The surface in question is a patch of helices, loops and a little strand on a Ni,Fe-hydrogenase maturation factor from Archaeoglobaceae, or possibly one domain of it. It mixes greasy side chains with polar and charged ones, and our binder is a helical miniprotein of 94 residues. Every structure and every effect on binding here is a computed judgment of a modelled interface, and none is measured.

Target sequence: MVVVIGVGNLILGDDGFGIHVIEKMKEMDEFRGIKIVDAMTNSAFLLEAMDGEDKAIIVDAMDIGQEGVGVFRFNPNVEDFPSDVMLSMHDLHFKDVIAMARGVYRLPEEIVIVGVRPRRVELSMELSEECERHVDEVIEIVKRELGL

Starting binder: NRRLFFYALNELGKIKTPEASELLIKIVKEIMKGDDMEDKSKAGIIIFVHGYLMANKDKEALEKVKEILEKNKDNPVVKKLLEAYEVSLEDLKQ

Folding the sequences together gives this model.
């Protein structure tokens, strides 16, 4: 089974990007029956959502060092978290979380992280214009990763 | 309500005071004493507390949590967590 997970803080501007994306997806008929989870910025929710799944698609705001959308892929059962995505995972310390979760959780064989670089992180429920422009692009990437 | 508990736990971790760290440690102690929670659920709480204390670079609190895990290493889940805990602490030094 495949799970889509939004990561972020909805009240901190672009830090809420992942949450904005999954909330929009929930309103779209083409994602009916897809497991979509809001993990906020909580690694325990992230692990719970992934436990027993074959694939996880994580949507997050990330400093990817470039304009546009970044896509990263790894098998958490045999690999550490990719070093080039350590830049922006909301202080989750995802490398540490994955390392500790092995043998306790049944982690998916594939994790896909889809993200955009945040432009503004401030007390706001609104995305910057730059991040807003990427919402539909990210949704299309997630749709392809779901095989829809 | 499990989601409400984790939501409150997440907000507690963000406070970044010695008092907040002591509450996180106390929560780990209490879940290790109880038997009304599955080992996997206890592991999730411990992993979250560990991740938060790592983000805050709170070495004293991290050591206190490690001591709690060591006292409970008869539990196979806790033993596995403790092994990973040692590796994670080495990353903090880098």

The starting binder cannot be placed on the target with confidence. It is our first running best, the design on which each candidate is built and against which it is compared.

## Candidate 1

The binder mutations R2→V, N10→Y, L81→E and Y85→L would impair recognition of the target. True?

Prediction: True, recognition would be impaired. Helix 1 loses a charge and gains an aromatic ring, while helix 5 gains an acid and loses a ring. Neither design has a dependable pose, so contacts cannot tell us why.

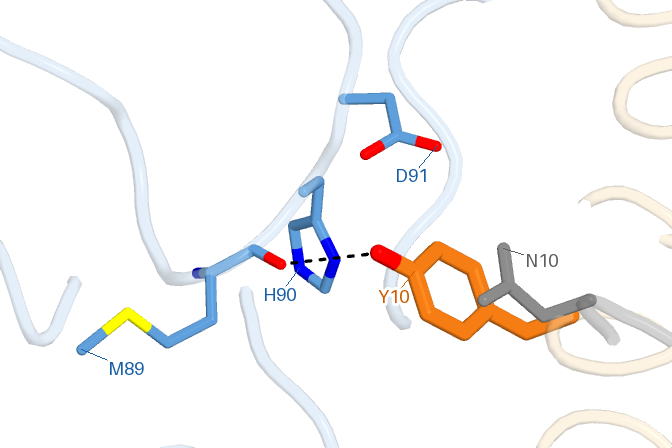
Binder N10→Y near target M89, H90 and D91, with the old binder laid onto the new pose, the old side chain gray, the new one orange and target residues blue. In every panel, a dashed line is a polar contact in that particular model; the discussion ignores those that don't recur across predictions.

## Candidate 2

Would you expect R2→K, K40→E, I47→L and H50→S to help this binder engage the target?

Prediction: No, they should hinder engagement. The mutations at 2 and 47 are conservative, but helix 3 also has a charge reversed at 40 and a ring removed at 50. With the placement still uncertain, we cannot single out a cause.

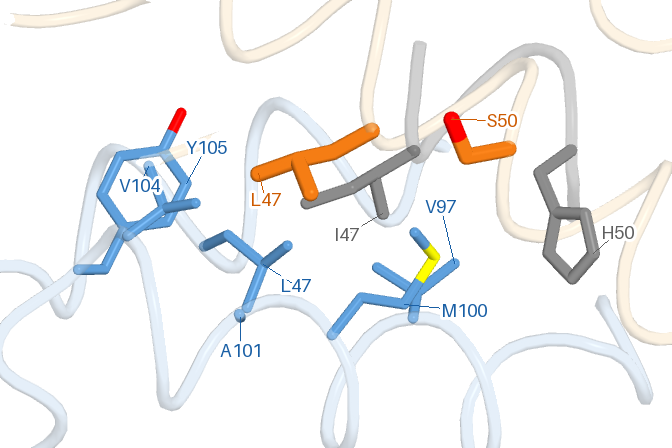
Binder I47→L and H50→S beside target L47, V97, M100, A101, V104 and Y105.

## Candidate 3

Here is a basic question: what do I47→G and D91→V do to affinity for the target?

Prediction: They reduce it. Glycine strips a hydrophobic side chain from helix 3, and valine removes a charge from helix 5. Glycine tends to loosen helices, which may matter, but we have no trustworthy contacts to consult.

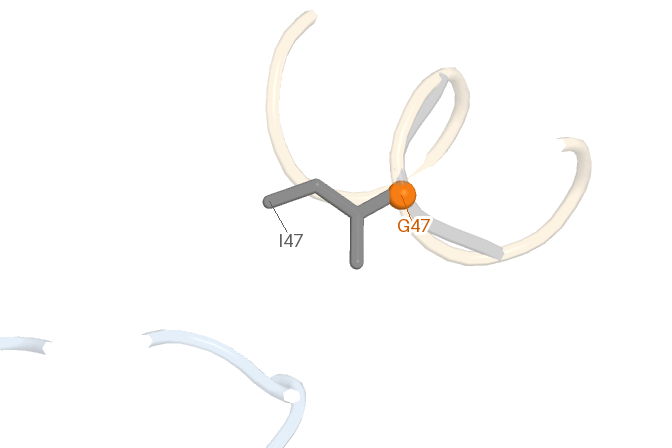
Binder I47→G, with the old binder laid onto the new pose and no target residue close enough to draw.

## Candidate 4

Suppose we claim that A43→M and D91→R would impair recognition. Does the claim hold?

Prediction: It holds, and recognition would suffer. A small side chain on helix 3 becomes long and flexible, and the charge at binder position 91 flips. No reliable binding mode emerges to explain the loss.

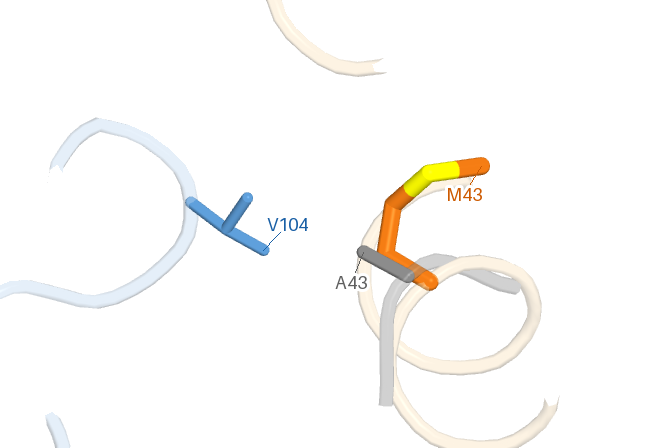
Binder A43→M beside target V104.

## Candidate 5

Should R2→E, F6→W, I47→T and K80→I help the binder engage?

Prediction: No, they should get in the way. Helix 1 takes a reversed charge and a larger ring, position 47 becomes more polar, and position 80 on helix 5 becomes greasy. The pose remains unresolved, as does the part each mutation plays.

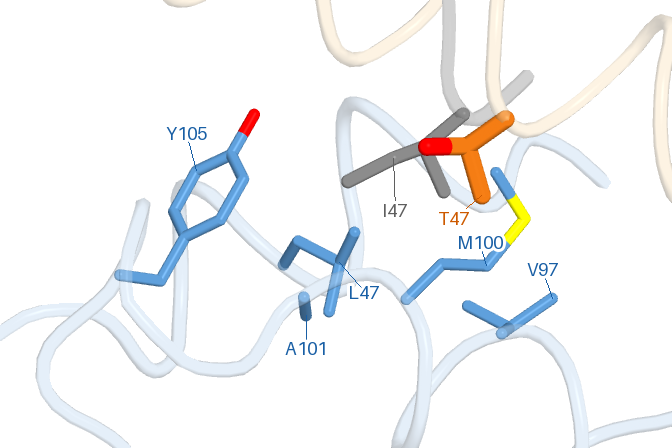
Binder I47→T among target L47, V97, M100, A101 and Y105.

## Candidate 6

What happens to affinity with I47→F and D91→N?

Prediction: It falls. Phenylalanine keeps position 47 hydrophobic but makes it bigger and flatter, while asparagine keeps the shape of aspartate without its charge. Extra greasy bulk does not settle the binder in this combination.

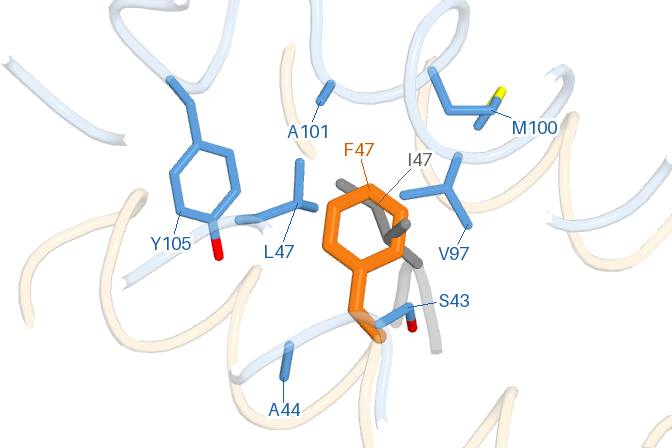
Binder I47→F with target S43, A44, L47, V97, M100, A101 and Y105.

## Candidate 7

True or false: M54→E and L81→F would weaken recognition of the target.

Prediction: True, recognition would weaken. An acid replaces a hydrophobic side chain on helix 3, and a rigid ring replaces leucine on helix 5. Either could disturb packing, though the model is too unsure of the complex to show it.

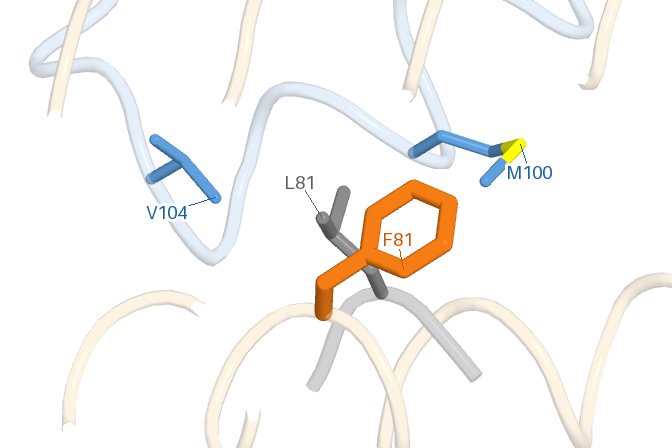
Binder L81→F beside target M100 and V104.

## Candidate 8

Would you expect better engagement from K40→R and I47→N?

Prediction: No, engagement should be poorer. Both sit on helix 3, where arginine preserves a positive charge and asparagine puts an amide in place of a hydrocarbon. The second is the sharper chemical change, but nothing here separates their effects.

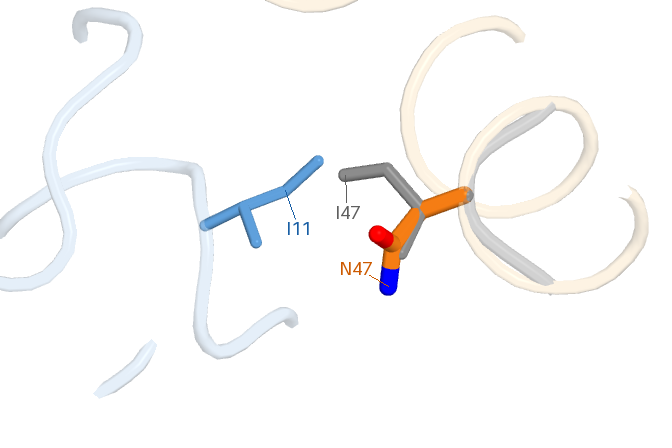
Binder I47→N near target I11, with the old binder laid onto the new pose.

## Candidate 9

Put simply, what do K40→R, G44→M, V77→A and D91→Y do to affinity?

Prediction: They lower it. Helix 3 gains bulk, especially at 44, which had no side chain, while helix 5 is trimmed at 77 and gains a ring at 91. The binder still has no credible seat from which to read a reason.

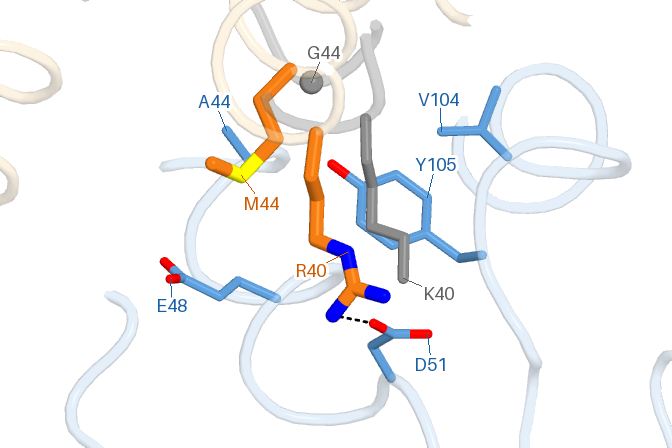
Binder K40→R and G44→M with target A44, E48, D51, V104 and Y105.

## Candidate 10

R3→A, K80→Q, Y85→K and D91→L would impair recognition. True?

Prediction: Not true; recognition stays about the same. Helix 1 loses a positive charge, and helix 5 trades a lysine, a tyrosine and an aspartate for an amide, a lysine and a leucine. Both designs lack a firm pose, so a tie says little about what these positions tolerate. The running best is unchanged.

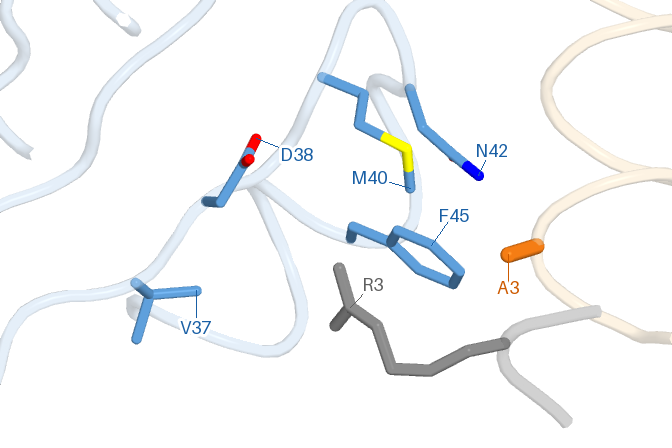
Binder R3→A near target V37, D38, M40, N42 and F45.

## Candidate 11

Are K14→M, K40→E, A55→P and V77→A likely to help the binder engage?

Prediction: No, they are likely to hinder it. Helices 1 and 3 each lose a lysine, and helix 5 loses some hydrophobic bulk. Proline cannot donate a backbone hydrogen bond and may distort helix 3, but that is an inference from chemistry alone.

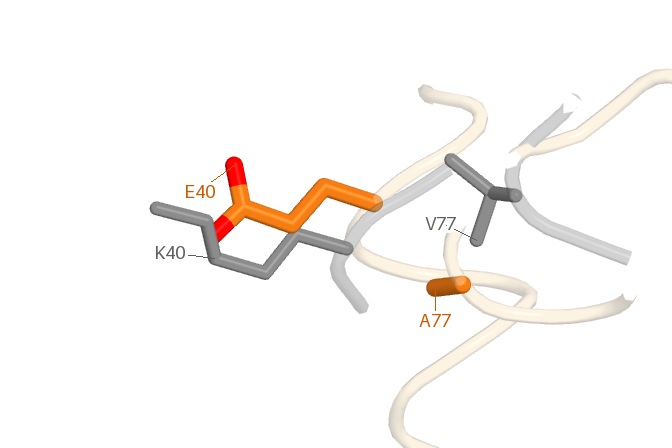
Binder K40→E and V77→A, with the old binder laid onto the new pose and no target residue within drawing range.

## Candidate 12

How does affinity respond to R2→K, I47→K, L81→A and Y85→K?

Prediction: It drops. Helices 3 and 5 give up hydrophobic surface and gain positive charge, again without a believable pose. Notice that leucine, glycine, threonine, phenylalanine, asparagine and lysine at binder position 47 all appear in poorer candidates. That hints at a preference for isoleucine, though each comes with other mutations.

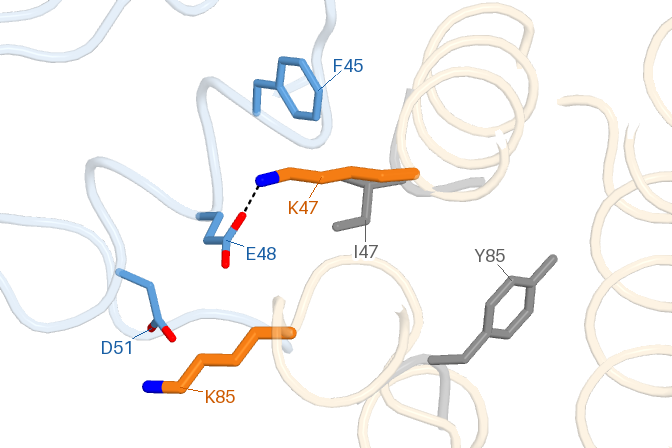
Binder I47→K and Y85→K with target F45, E48 and D51, the old binder laid onto the new pose.

## Candidate 13

Consider the statement that A55→L and A84→I would impair recognition. Is it true?

Prediction: Yes, recognition would decline. Small alanines on helices 3 and 5 become bulky, branched residues. Crowding is conceivable, but there are no dependable contacts to confirm it.

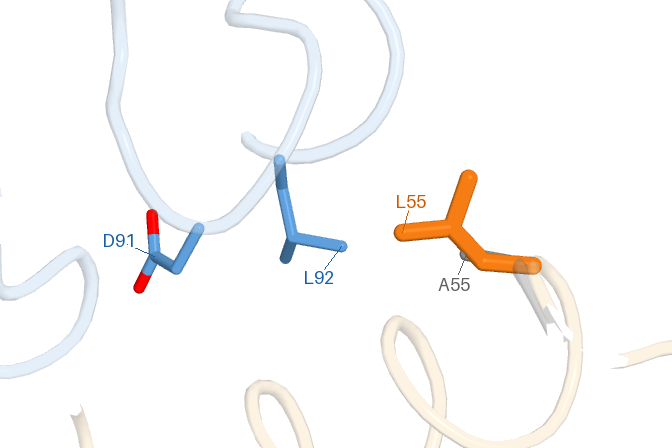
Binder A55→L near target D91 and L92, with the old binder laid onto the new pose.

## Candidate 14

Would you expect F48→M and Y52→H to help this binder engage the target?

Prediction: Yes, they should help a great deal. Both mutations are on helix 3, and the previously unplaced binder now has a pose we can read. Binder M48 grazes target N42, S43 and A44, while binder H52 lies lightly against target D91.

Can such light contacts explain so large a gain? Probably not alone. A flexible methionine and a smaller polar ring may let the helix settle where two large aromatics could not, although we cannot divide the credit. This candidate becomes the running best, and both mutations carry forward.

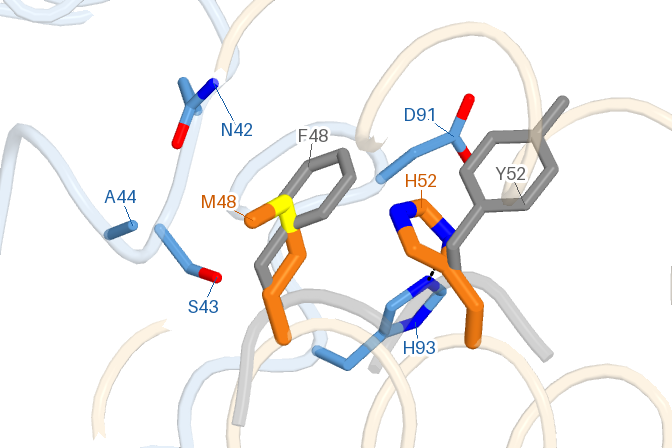
Binder F48→M and Y52→H with target N42, S43, A44, D91 and H93.

## Candidate 15

Back to the basic question: what do G44→A and Y85→N do to affinity?

Prediction: They raise it greatly. On helix 3, binder G44 makes a backbone hydrogen bond to target Y105, whereas the new alanine only brushes Y105 and the target's own A44. On helix 5, binder Y85 rests against target M100, which asparagine merely skims. Elsewhere, binder A43 gains packing against target V104, and binder K40 loses its packing against target D51.

The mutated positions make lighter contacts than before, so those contacts do not account for the gain. Alanine may steady the helix while adding little bulk, and removing the tyrosine may ease the fit. Both mutations pass into the new running best.

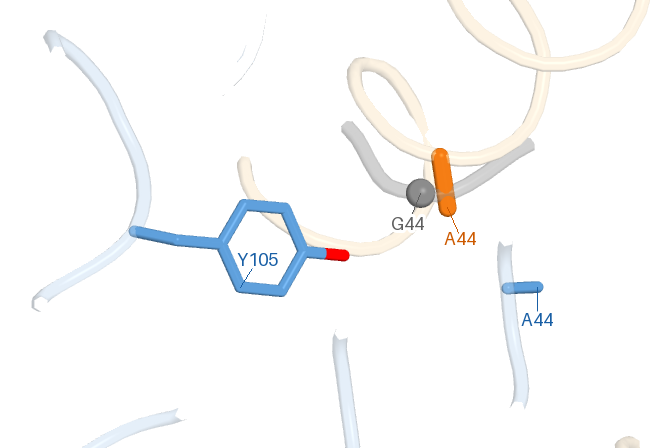
Binder G44→A beside target A44 and Y105.

## Candidate 16

G51→A, K59→I, K80→A and S88→E would impair recognition of the target. True?

Prediction: Not true; recognition would improve. On helix 3, binder G51 lightly touches target D91 and H93, while alanine shifts that light contact to L92, H93, D96 and V97. Position 59, on helix 4, has no lasting target contact as either residue.

On helix 5, binder K80 hydrogen bonds to the backbone of target G103 and lies against G103 and V104; alanine keeps only the G103 packing. Binder S88 just reaches target D96 and M100. Glutamate packs against D96 and A99, though it brings its negative charge close to that of D96.

Elsewhere, binder I47 gains packing with target Y105, binder H52 with target H93, and binder M54 with target D96. Binder K16 loses a salt bridge to target D91, binder H52 loses a hydrogen bond to that same aspartate, and binder K40 loses a backbone hydrogen bond to target Y105. Closer packing along helix 3 may outweigh these losses, but no mutation is tested alone. All four are kept.

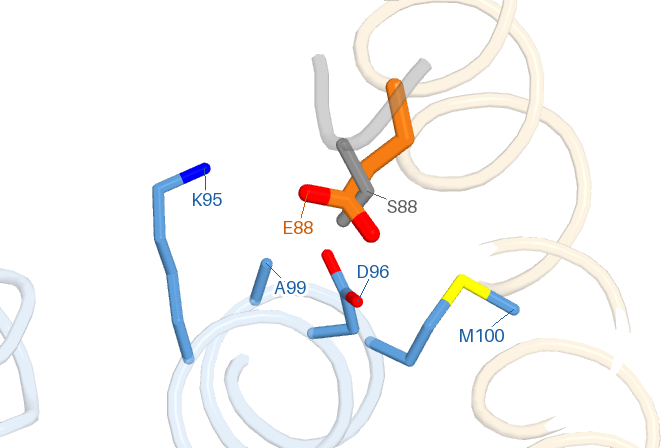
Binder S88→E with target K95, D96, A99 and M100.

## What does this target want?

Candidate 16 is the best design overall, with a confidently modelled interface and far better predicted binding than the start. It carries G44→A, F48→M, G51→A, Y52→H, K59→I, K80→A, Y85→N and S88→E.

Final binder: NRRLFFYALNELGKIKTPEASELLIKIVKEIMKGDDMEDKSKAAIIIMVHAHLMANKDIEALEKVKEILEKNKDNPVVKALLEANEVELEDLKQ

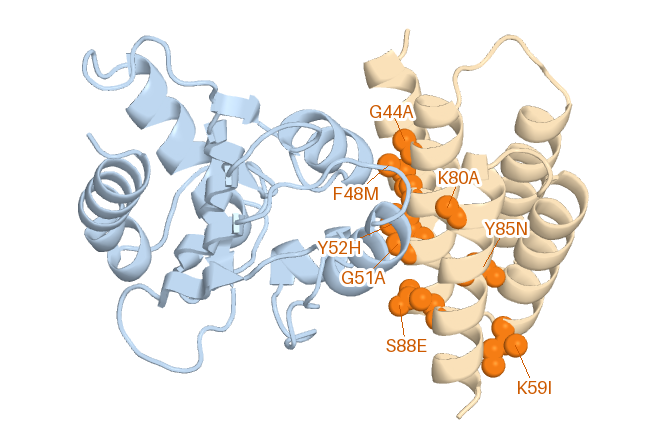
The whole final complex, with the target pale blue, the binder pale orange and side chains that differ from the start as orange spheres.

The predictions favor a hydrophobic center. Binder I47 nestles among target L47, V97, M100, A101 and Y105. From helix 5, binder V77 and L81 cover target V104, while binder H50, L81, A84 and N85 gather around target M100.

Around that center, the model favors polar partners. Binder K40 forms a salt bridge with target D51, and binder H52 hydrogen bonds to target H93. On helix 1, binder N10 and K14 hydrogen bond to target T41, the former through the target's backbone. Nearby, binder F6 lies against target A44 and F45, and binder Y7 against target M40.

The largest predicted gains come with modest side chains: methionine at binder position 48 paired with histidine at 52, then alanine at 44 paired with asparagine at 85. Alanines at 51 and 80 also belong to the favored design, whereas E88 beside an acidic target residue is best read as tolerated.

What should we avoid? The predictions lean against large aromatics at binder positions 48, 52 and 85, and more tentatively against replacing I47, L81 or K40, or crowding A55 and A84. Those last cautions rest on combined mutations in binders without a reliable pose.